# Mutating a minibinder against glutaredoxin

The target is glutaredoxin from Gammaproteobacteria.

Target sequence: MAQFKPVTIYTTEFCPYCIRAKRLLEAKGASFEEIKVDFNAALRQEMMQKSGRRTVPQIWVGEEHVGGCDELYGLERAGTLDALLQSGASDESVSPS

Starting binder sequence: PRPSRRARLRLAVRLFRRVADRPGAAVMFRRFRRVTGLEPTDAAALAVFERMDDDVIDDFIDSYRRV

Structure prediction before any mutation:
Amino acid sequence: MAQFKPVTIYTTEFCPYCIRAKRLLEAKGASFEEIKVDFNAALRQEMMQKSGRRTVPQIWVGEEHVGGCDELYGLERAGTLDALLQSGASDESVSPS
Amino acid sequence: PRPSRRARLRLAVRLFRRVADRPGAAVMFRRFRRVTGLEPTDAAALAVFERMDDDVIDDFIDSYRRV
């Protein structure tokens, strides 16, 4: 089993960039927690307070705010997304068996 | 003057429906059917999107303009 940092993504149901971002995370084998803000003003406010942004998607890998879909794909194009998703920067991973 | 909520909702529906004209956009219409149980007509989309908060409507419009 690959060791991945926890990933959080704030989305709305019919957002095309949210779907695109989730597809990239899925292609990497990363699981993520999806927080839907379509009808929850409190959750949307939390997203805006944490990210400083008003738009979805907003993505965190561990405690690092990546940004939205463009930023996530930018990391992929730079060849750095795999390393960011994996827990190798923090050598606290444990091999479960 | 900025557009009314009703005008923004109608734009959101128009932009959503135009996604179907692009290759691979059928995914969004299949998702609409799965989530709502409705065909993605103008009236059904309007009824569903009308429940969104103003900020969500504006973000929706911005997202779909970039698609």

Nothing here comes from a binding experiment: every structure and every outcome is a computed prediction.

## Variant 1

Problem: In helix 4 of the binder, Phe60 only grazes target Phe14. With the starting design as the baseline, what does mutating phenylalanine 60 to leucine do?

Solution: Predicted binding is improved, and Leu60 enters the baseline. It lightly contacts target Thr12, Phe14 and Cys15. Elsewhere, binder Met52 settles against target Phe39, while binder Val56 eases away from target Arg44. A smaller hydrophobic side chain may let the surfaces fit together better.

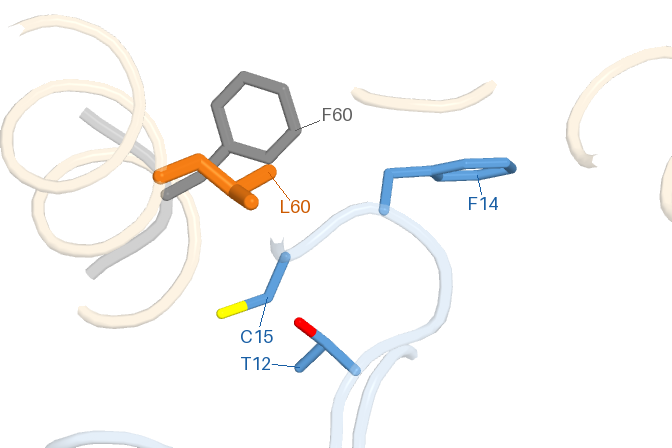
Phenylalanine 60 (gray) to leucine (orange), with target Thr12, Phe14 and Cys15 in blue. These views use one predicted model apiece and draw its polar contacts as dashes; a bond that most other predictions lack is treated as absent in the text.

## Variant 2

Problem: Binder Asp21, in helix 1, makes no lasting target contact, and Asp53, in a loop, brushes target Ala41. What follows from changing aspartate 21 to arginine and aspartate 53 to serine?

Solution: The pair is expected to enhance affinity, and both mutations are kept. Arg21 still has no consistent partner, and Ser53 just reaches target Asp38. These contacts do not explain the gain.

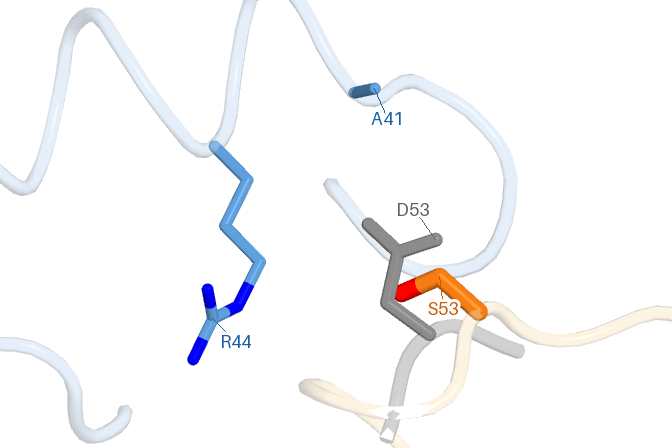
Aspartate 53 to serine, with target Ala41 and Arg44.

## Variant 3

Problem: This variant changes proline 40 to alanine and arginine 51 to lysine. The proline lies in a binder loop without steady target contact, while the arginine, in helix 3, rests on target Phe39. How does it fare?

Solution: Predicted binding is reduced, so the baseline stands. Lys51 still lies against target Phe39, and Ala40 picks up no contact. Lysine may cover the ring less well than arginine's flat end, or the loop may miss proline's rigidity.

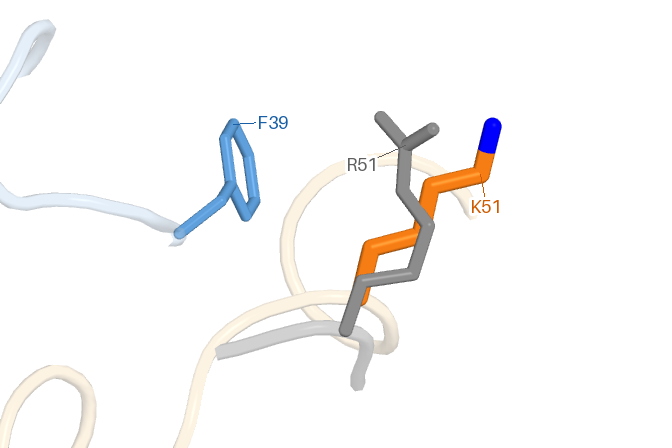
Arginine 51 to lysine, beside target Phe39.

## Variant 4

Problem: Binder Phe49, in helix 3, presses against target Phe14. Binder Arg66, in helix 4, lies against target Tyr17 and forms a backbone hydrogen bond to it. What happens on mutating phenylalanine 49 to threonine and arginine 66 to tyrosine?

Solution: The mutations are expected to reduce affinity greatly, and neither is kept. No reliable bound arrangement emerges. Small, polar threonine probably cannot replace a ring against target Phe14, although Tyr66 may share the blame.

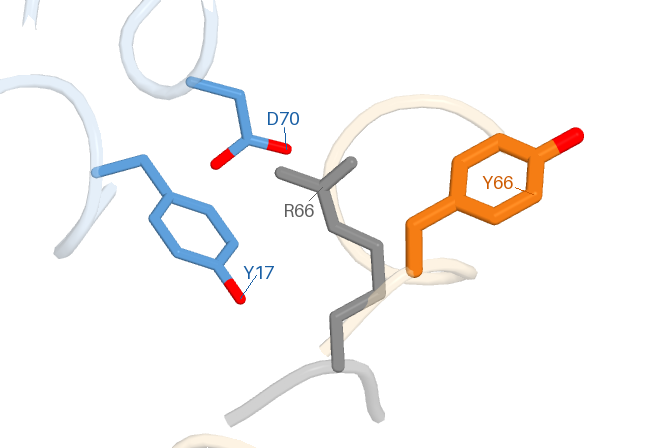
Arginine 66 to tyrosine, with target Tyr17 and Asp70.

## Variant 5

Problem: The same binder residues, which contact target Phe14 and Tyr17 respectively, now change differently: phenylalanine 49 to arginine and arginine 66 to proline. What is the effect?

Solution: Predicted binding is sharply reduced, and the baseline holds. The binder cannot be placed with confidence. Arginine would bring charge into a hydrophobic contact, and proline tends to disrupt helices, so either could be responsible.

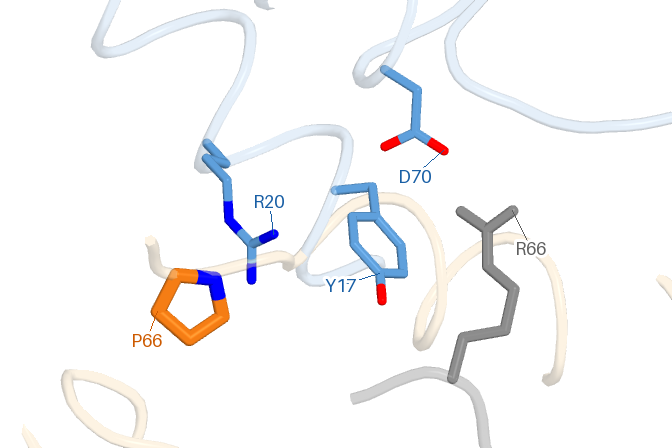
Arginine 66 to proline, overlaid on the baseline pose, with target Tyr17, Arg20 and Asp70.

## Variant 6

Problem: In the baseline's helix 4, Leu60 now sits against target Cys15, while Asp62 has no regular target partner. What comes of changing leucine 60 to asparagine and aspartate 62 to histidine?

Solution: A large loss of affinity is predicted, and the variant is set aside. Its position on the target is uncertain. Asparagine is near leucine in size but polar, and burying its amide may be costly. An effect of His62 cannot be excluded.

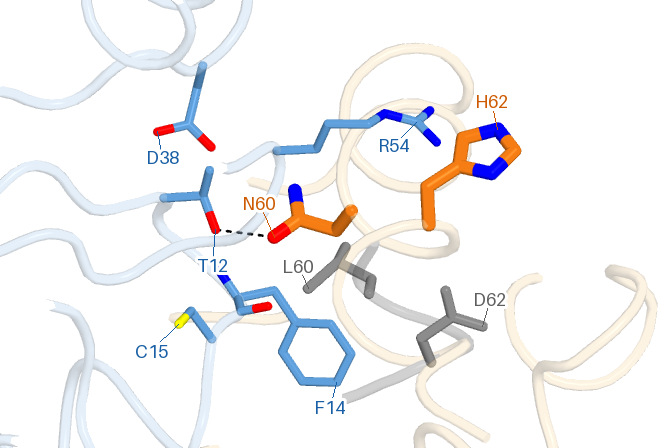
Leucine 60 to asparagine and aspartate 62 to histidine, with target Thr12, Phe14, Cys15, Asp38 and Arg54.

## Variant 7

Problem: Binder Tyr64, in helix 4, hydrogen-bonds to the backbone of target Phe14 and leans on target Pro16. How does mutating tyrosine 64 to serine compare?

Solution: This mutation alone is expected to reduce affinity severely, so Tyr64 stays. The prediction yields no dependable complex. Serine retains a hydroxyl but is probably too short to reach the target backbone, and it has no ring to set against the proline.

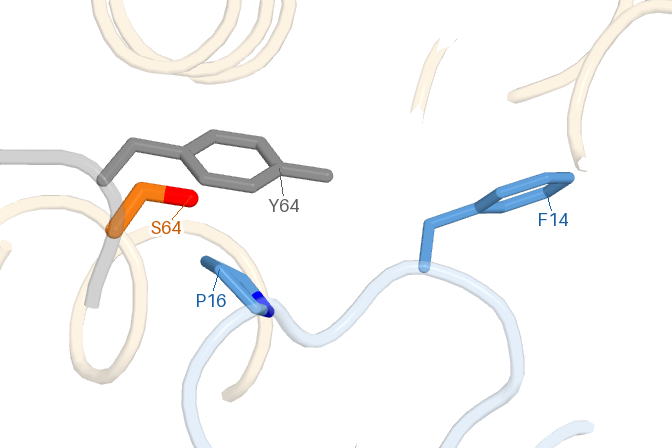
Tyrosine 64 to serine, with target Phe14 and Pro16.

## Variant 8

Problem: In binder helix 4, Asp55 packs and forms a salt bridge with target Arg44, while Arg66 packs and hydrogen-bonds with target Tyr17. What results from changing aspartate 55 to asparagine and arginine 66 to glycine?

Solution: Predicted binding is much reduced, and both mutations are dropped. Asn55 stays against target Arg44 and makes a backbone hydrogen bond to it, but the salt bridge is gone. Gly66 keeps the backbone bond to target Tyr17 without the packing. Backbone bonds apparently cannot make up for the combined losses.

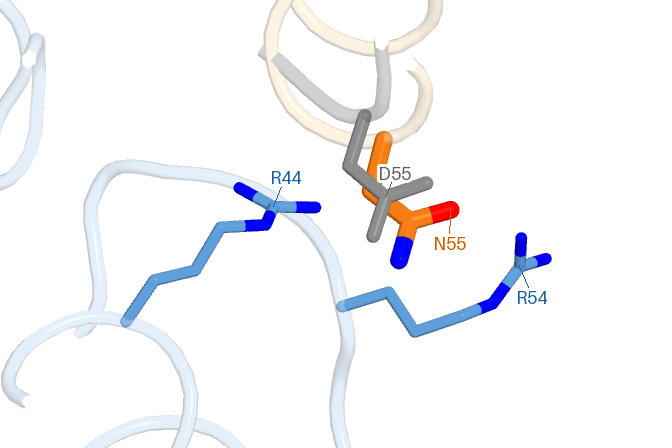
Aspartate 55 to asparagine, with target Arg44 and Arg54.

## Variant 9

Problem: Binder Phe32, in helix 2, contacts target Phe14, and binder Leu60 contacts target Cys15. How does the design respond to mutating phenylalanine 32 to tyrosine and leucine 60 to threonine?

Solution: Expected affinity falls steeply, leaving the baseline in place. No trustworthy binding geometry is found. Both mutations add a hydroxyl to a largely nonpolar contact, and threonine suits a helix less well than leucine, so either may contribute.

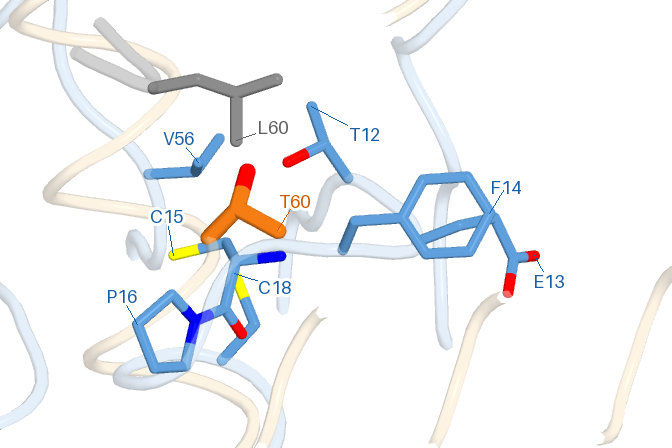
Leucine 60 to threonine, overlaid on the baseline pose, with target residues including Thr12, Phe14 and Cys15.

## Variant 10

Problem: Ser63, in binder helix 4, sits against target Tyr17. What does changing serine 63 to phenylalanine do?

Solution: Predicted binding is greatly reduced, and Ser63 is retained. The binder has no well-defined placement. Although two aromatic rings can stack, there is probably too little room for a second one here.

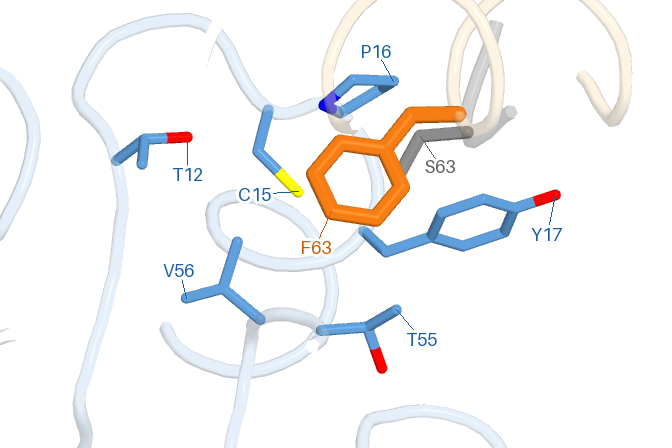
Serine 63 to phenylalanine, with target residues including Pro16, Tyr17 and Thr55.

## Variant 11

Problem: Binder Arg31, in helix 2, forms a salt bridge with target Glu13, touches target Ile19 and lies near the similarly charged target Lys22. Binder Arg66 engages target Tyr17. What follows from mutating arginine 31 to glutamate and arginine 66 to tyrosine?

Solution: Together they are expected to reduce affinity markedly, and the baseline remains. The modelled complex is too uncertain to read. Glutamate might suit target Lys22 but would probably repel target Glu13. Tyr66, also present in variant 4, is another possible cause.

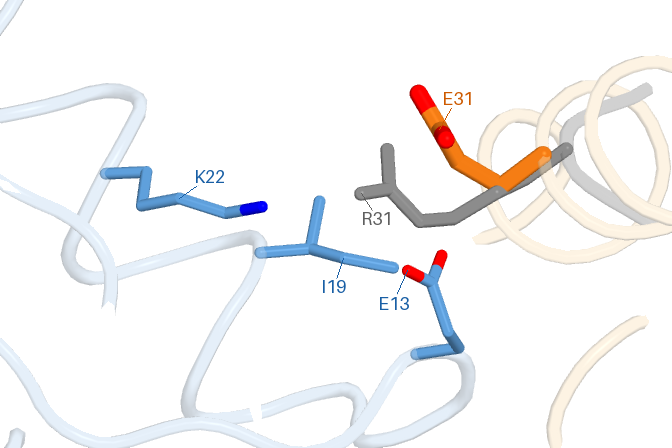
Arginine 31 to glutamate, with target Glu13, Ile19 and Lys22.

## Variant 12

Problem: The binder's loop residue Ser53 makes only glancing contact with target Asp38. What happens on changing serine 53 to lysine?

Solution: Predicted binding is strongly reduced, so serine stays. Lys53 rests on target Ala41 and forms no salt bridge with target Asp38. Binder Phe16 gains contact with target Phe14, but binder Asp59 loses its hydrogen bond to the backbone of target Val56. The longer side chain may shift the binder enough to break that bond.

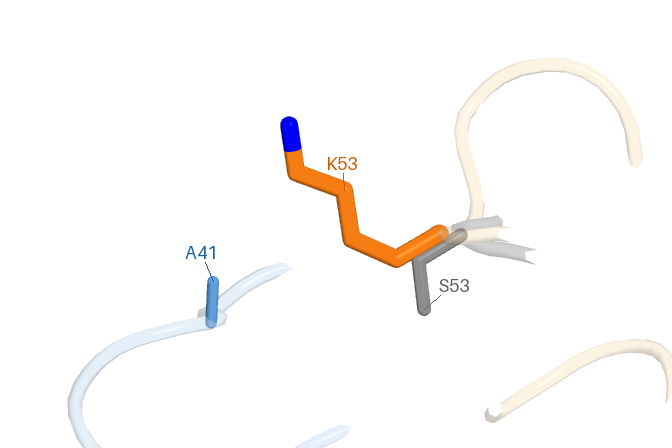
Serine 53 to lysine, beside target Ala41.

## Variant 13

Problem: Binder Val56, in helix 4, skims target Thr12, Val37, Asp38 and Arg44. What is the effect of mutating valine 56 to glutamate?

Solution: The mutation is expected to reduce affinity substantially and is not kept. Glu56 hydrogen-bonds to the backbone of target Phe39 and lies against target Arg44. That arginine leaves binder Asp55 and pairs with binder Asp59, while binder Leu60 loses its packing with target Cys15. The new polar contacts seem to cost more in rearrangement than they return.

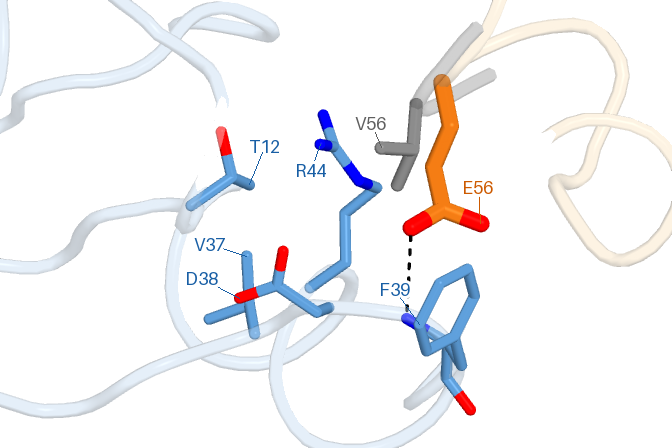
Valine 56 to glutamate, with target Thr12, Val37, Asp38, Phe39 and Arg44.

## Variant 14

Problem: Binder Asp59, in helix 4, lies against target Thr55 and hydrogen-bonds to the backbone of target Val56. How does changing aspartate 59 to phenylalanine turn out?

Solution: Predicted binding is far weaker, and Asp59 remains. No convincing bound structure results. A phenylalanine side chain cannot form that hydrogen bond, and its bulk probably crowds the target backbone.

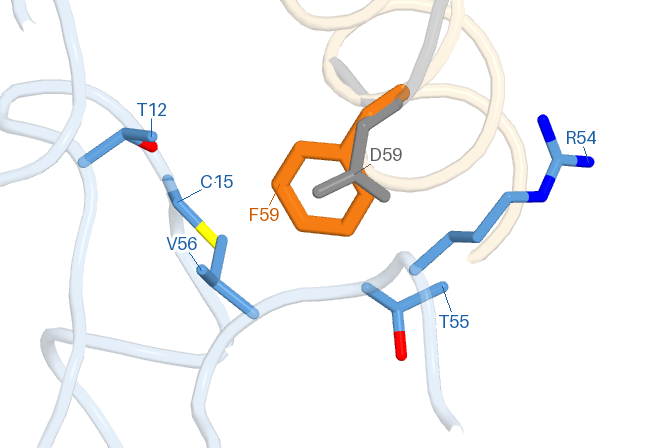
Aspartate 59 to phenylalanine, with target residues including Arg54, Thr55 and Val56.

## Variant 15

Problem: Binder Met28, in helix 2, and Phe49, in helix 3, both touch target Phe14. What comes of mutating methionine 28 to lysine and phenylalanine 49 to leucine?

Solution: A large drop in affinity is expected, and neither mutation carries forward. Where the binder would sit is unclear. Lysine puts a charge beside the target's ring and leucine offers it less surface, so either may weaken the hydrophobic enclosure.

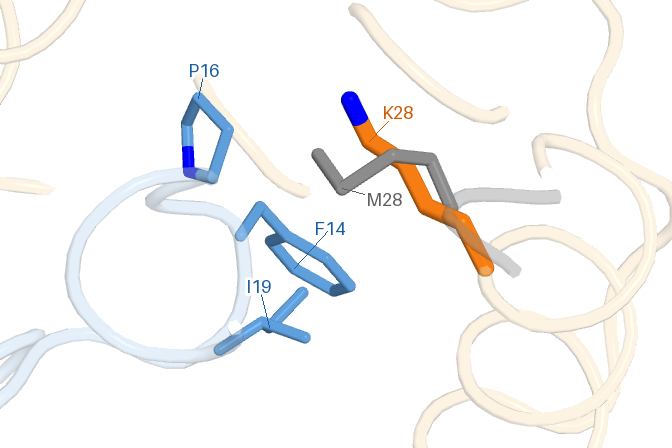
Methionine 28 to lysine, overlaid on the baseline pose, with target Phe14, Pro16 and Ile19.

## Variant 16

Problem: Binder Phe32, in helix 2, meets target Phe14, and the binder's loop residue Met52 meets target Phe39. What results from changing phenylalanine 32 to methionine and methionine 52 to tyrosine?

Solution: Predicted binding is improved, and both mutations join the baseline. Met32 keeps the contact with target Phe14, which binder Val48 now also reaches. Tyr52 lies against target Asp38 and Phe39 and hydrogen-bonds to the aspartate, while binder Leu60 gives up its packing with target Cys15. The gain may come from methionine's flexibility, tyrosine's added bond, or both.

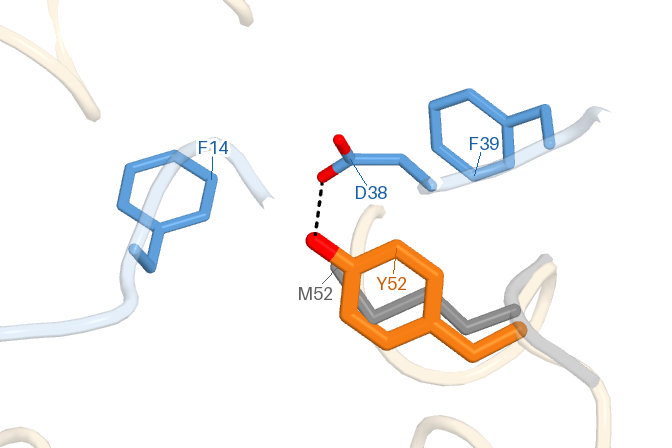
Methionine 52 to tyrosine, with target Phe14, Asp38 and Phe39.

## Variant 17

Problem: Binder Arg31 now touches target Phe14 and Ile19 while pairing with target Glu13, and binder Ser63 touches target Tyr17. What does mutating arginine 31 to glutamate and serine 63 to aspartate do?

Solution: The pair is expected to reduce affinity greatly and is discarded. Glu31 still contacts target Phe14 but faces a like charge in target Glu13, and Asp63 stays against target Tyr17. Binder Asp59 leaves target Thr55 and Val56 for a salt bridge with target Arg44, against which binder Asp55 no longer packs. Binder Met28 gains contact with target Pro16. Repulsion and the lost backbone bond are both plausible causes.

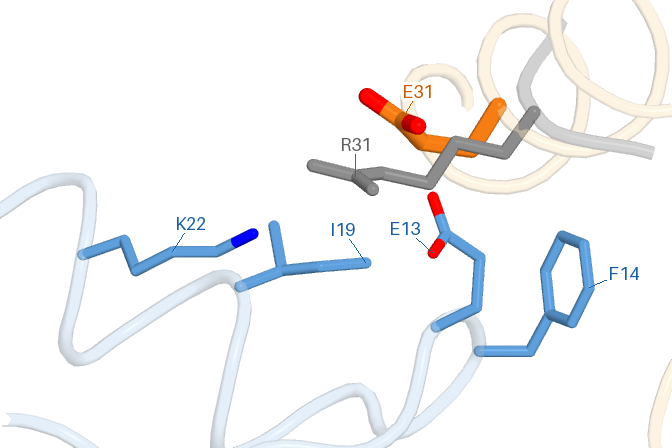
Arginine 31 to glutamate, with target Glu13, Phe14, Ile19 and Lys22.

## Variant 18

Problem: Gly24, in a binder loop, has no persistent target contact, while binder Arg51 rests on target Phe39. How does changing glycine 24 to glutamine and arginine 51 to tyrosine compare?

Solution: Predicted binding is heavily reduced, and the baseline is kept. There is no reliable complex whose contacts could explain why. The loop may need glycine's flexibility, or tyrosine may fit poorly at position 51.

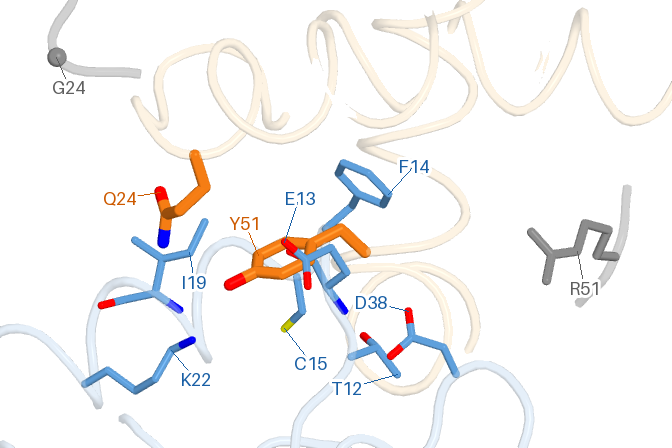
Arginine 51 to tyrosine and glycine 24 to glutamine, overlaid on the baseline pose, with target residues including Phe14, Ile19 and Asp38.

## The final design and what the target favors

The best design is variant 16, whose predicted binding is greatly improved over the start. It carries aspartate 21 to arginine, phenylalanine 32 to methionine, methionine 52 to tyrosine, aspartate 53 to serine and phenylalanine 60 to leucine.

Final sequence: PRPSRRARLRLAVRLFRRVARRPGAAVMFRRMRRVTGLEPTDAAALAVFERYSDDVIDDLIDSYRRV

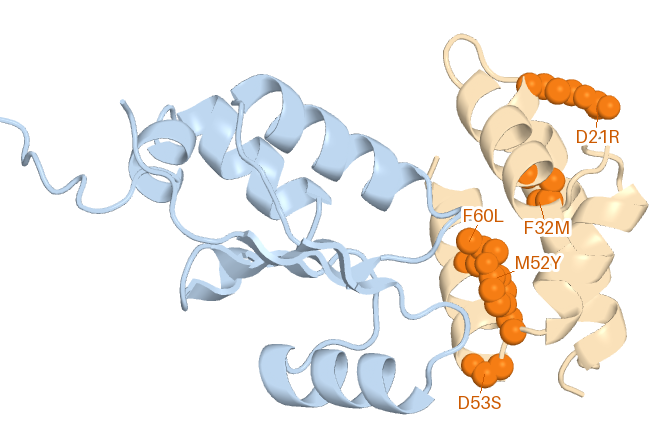
The final complex, with the target pale blue, the binder pale orange and side chains that differ from the start as orange spheres.

The predictions favor a hydrophobic enclosure for target Phe14, built from binder Met28, Met32, Val35, Val48 and Phe49, with leucine preferred to phenylalanine at nearby position 60. Variants that bring polar or charged groups to positions 28, 32, 49 or 60 fare badly, though each also carries a second mutation.

Along binder helix 4, single mutations support tyrosine at 64 and aspartate at 59, both hydrogen-bonded to the target backbone, as well as a small residue at 63 and valine over glutamate at 56. Binder Arg66 and Val67 together cover target Tyr17 and Pro16.

Around this core, the favored design matches charges: binder Arg31 and Arg34 pair with target Glu13, and binder Asp55 with target Arg44 and Arg54. Binder Arg51 and Tyr52 cover target Phe39, with the tyrosine also bonding to target Asp38. The predictions argue against an acid facing target Glu13, lysine at binder position 53, bulky rings at 59 or 63, and new contacts that come at the expense of the bonds made by binder Asp55 and Asp59.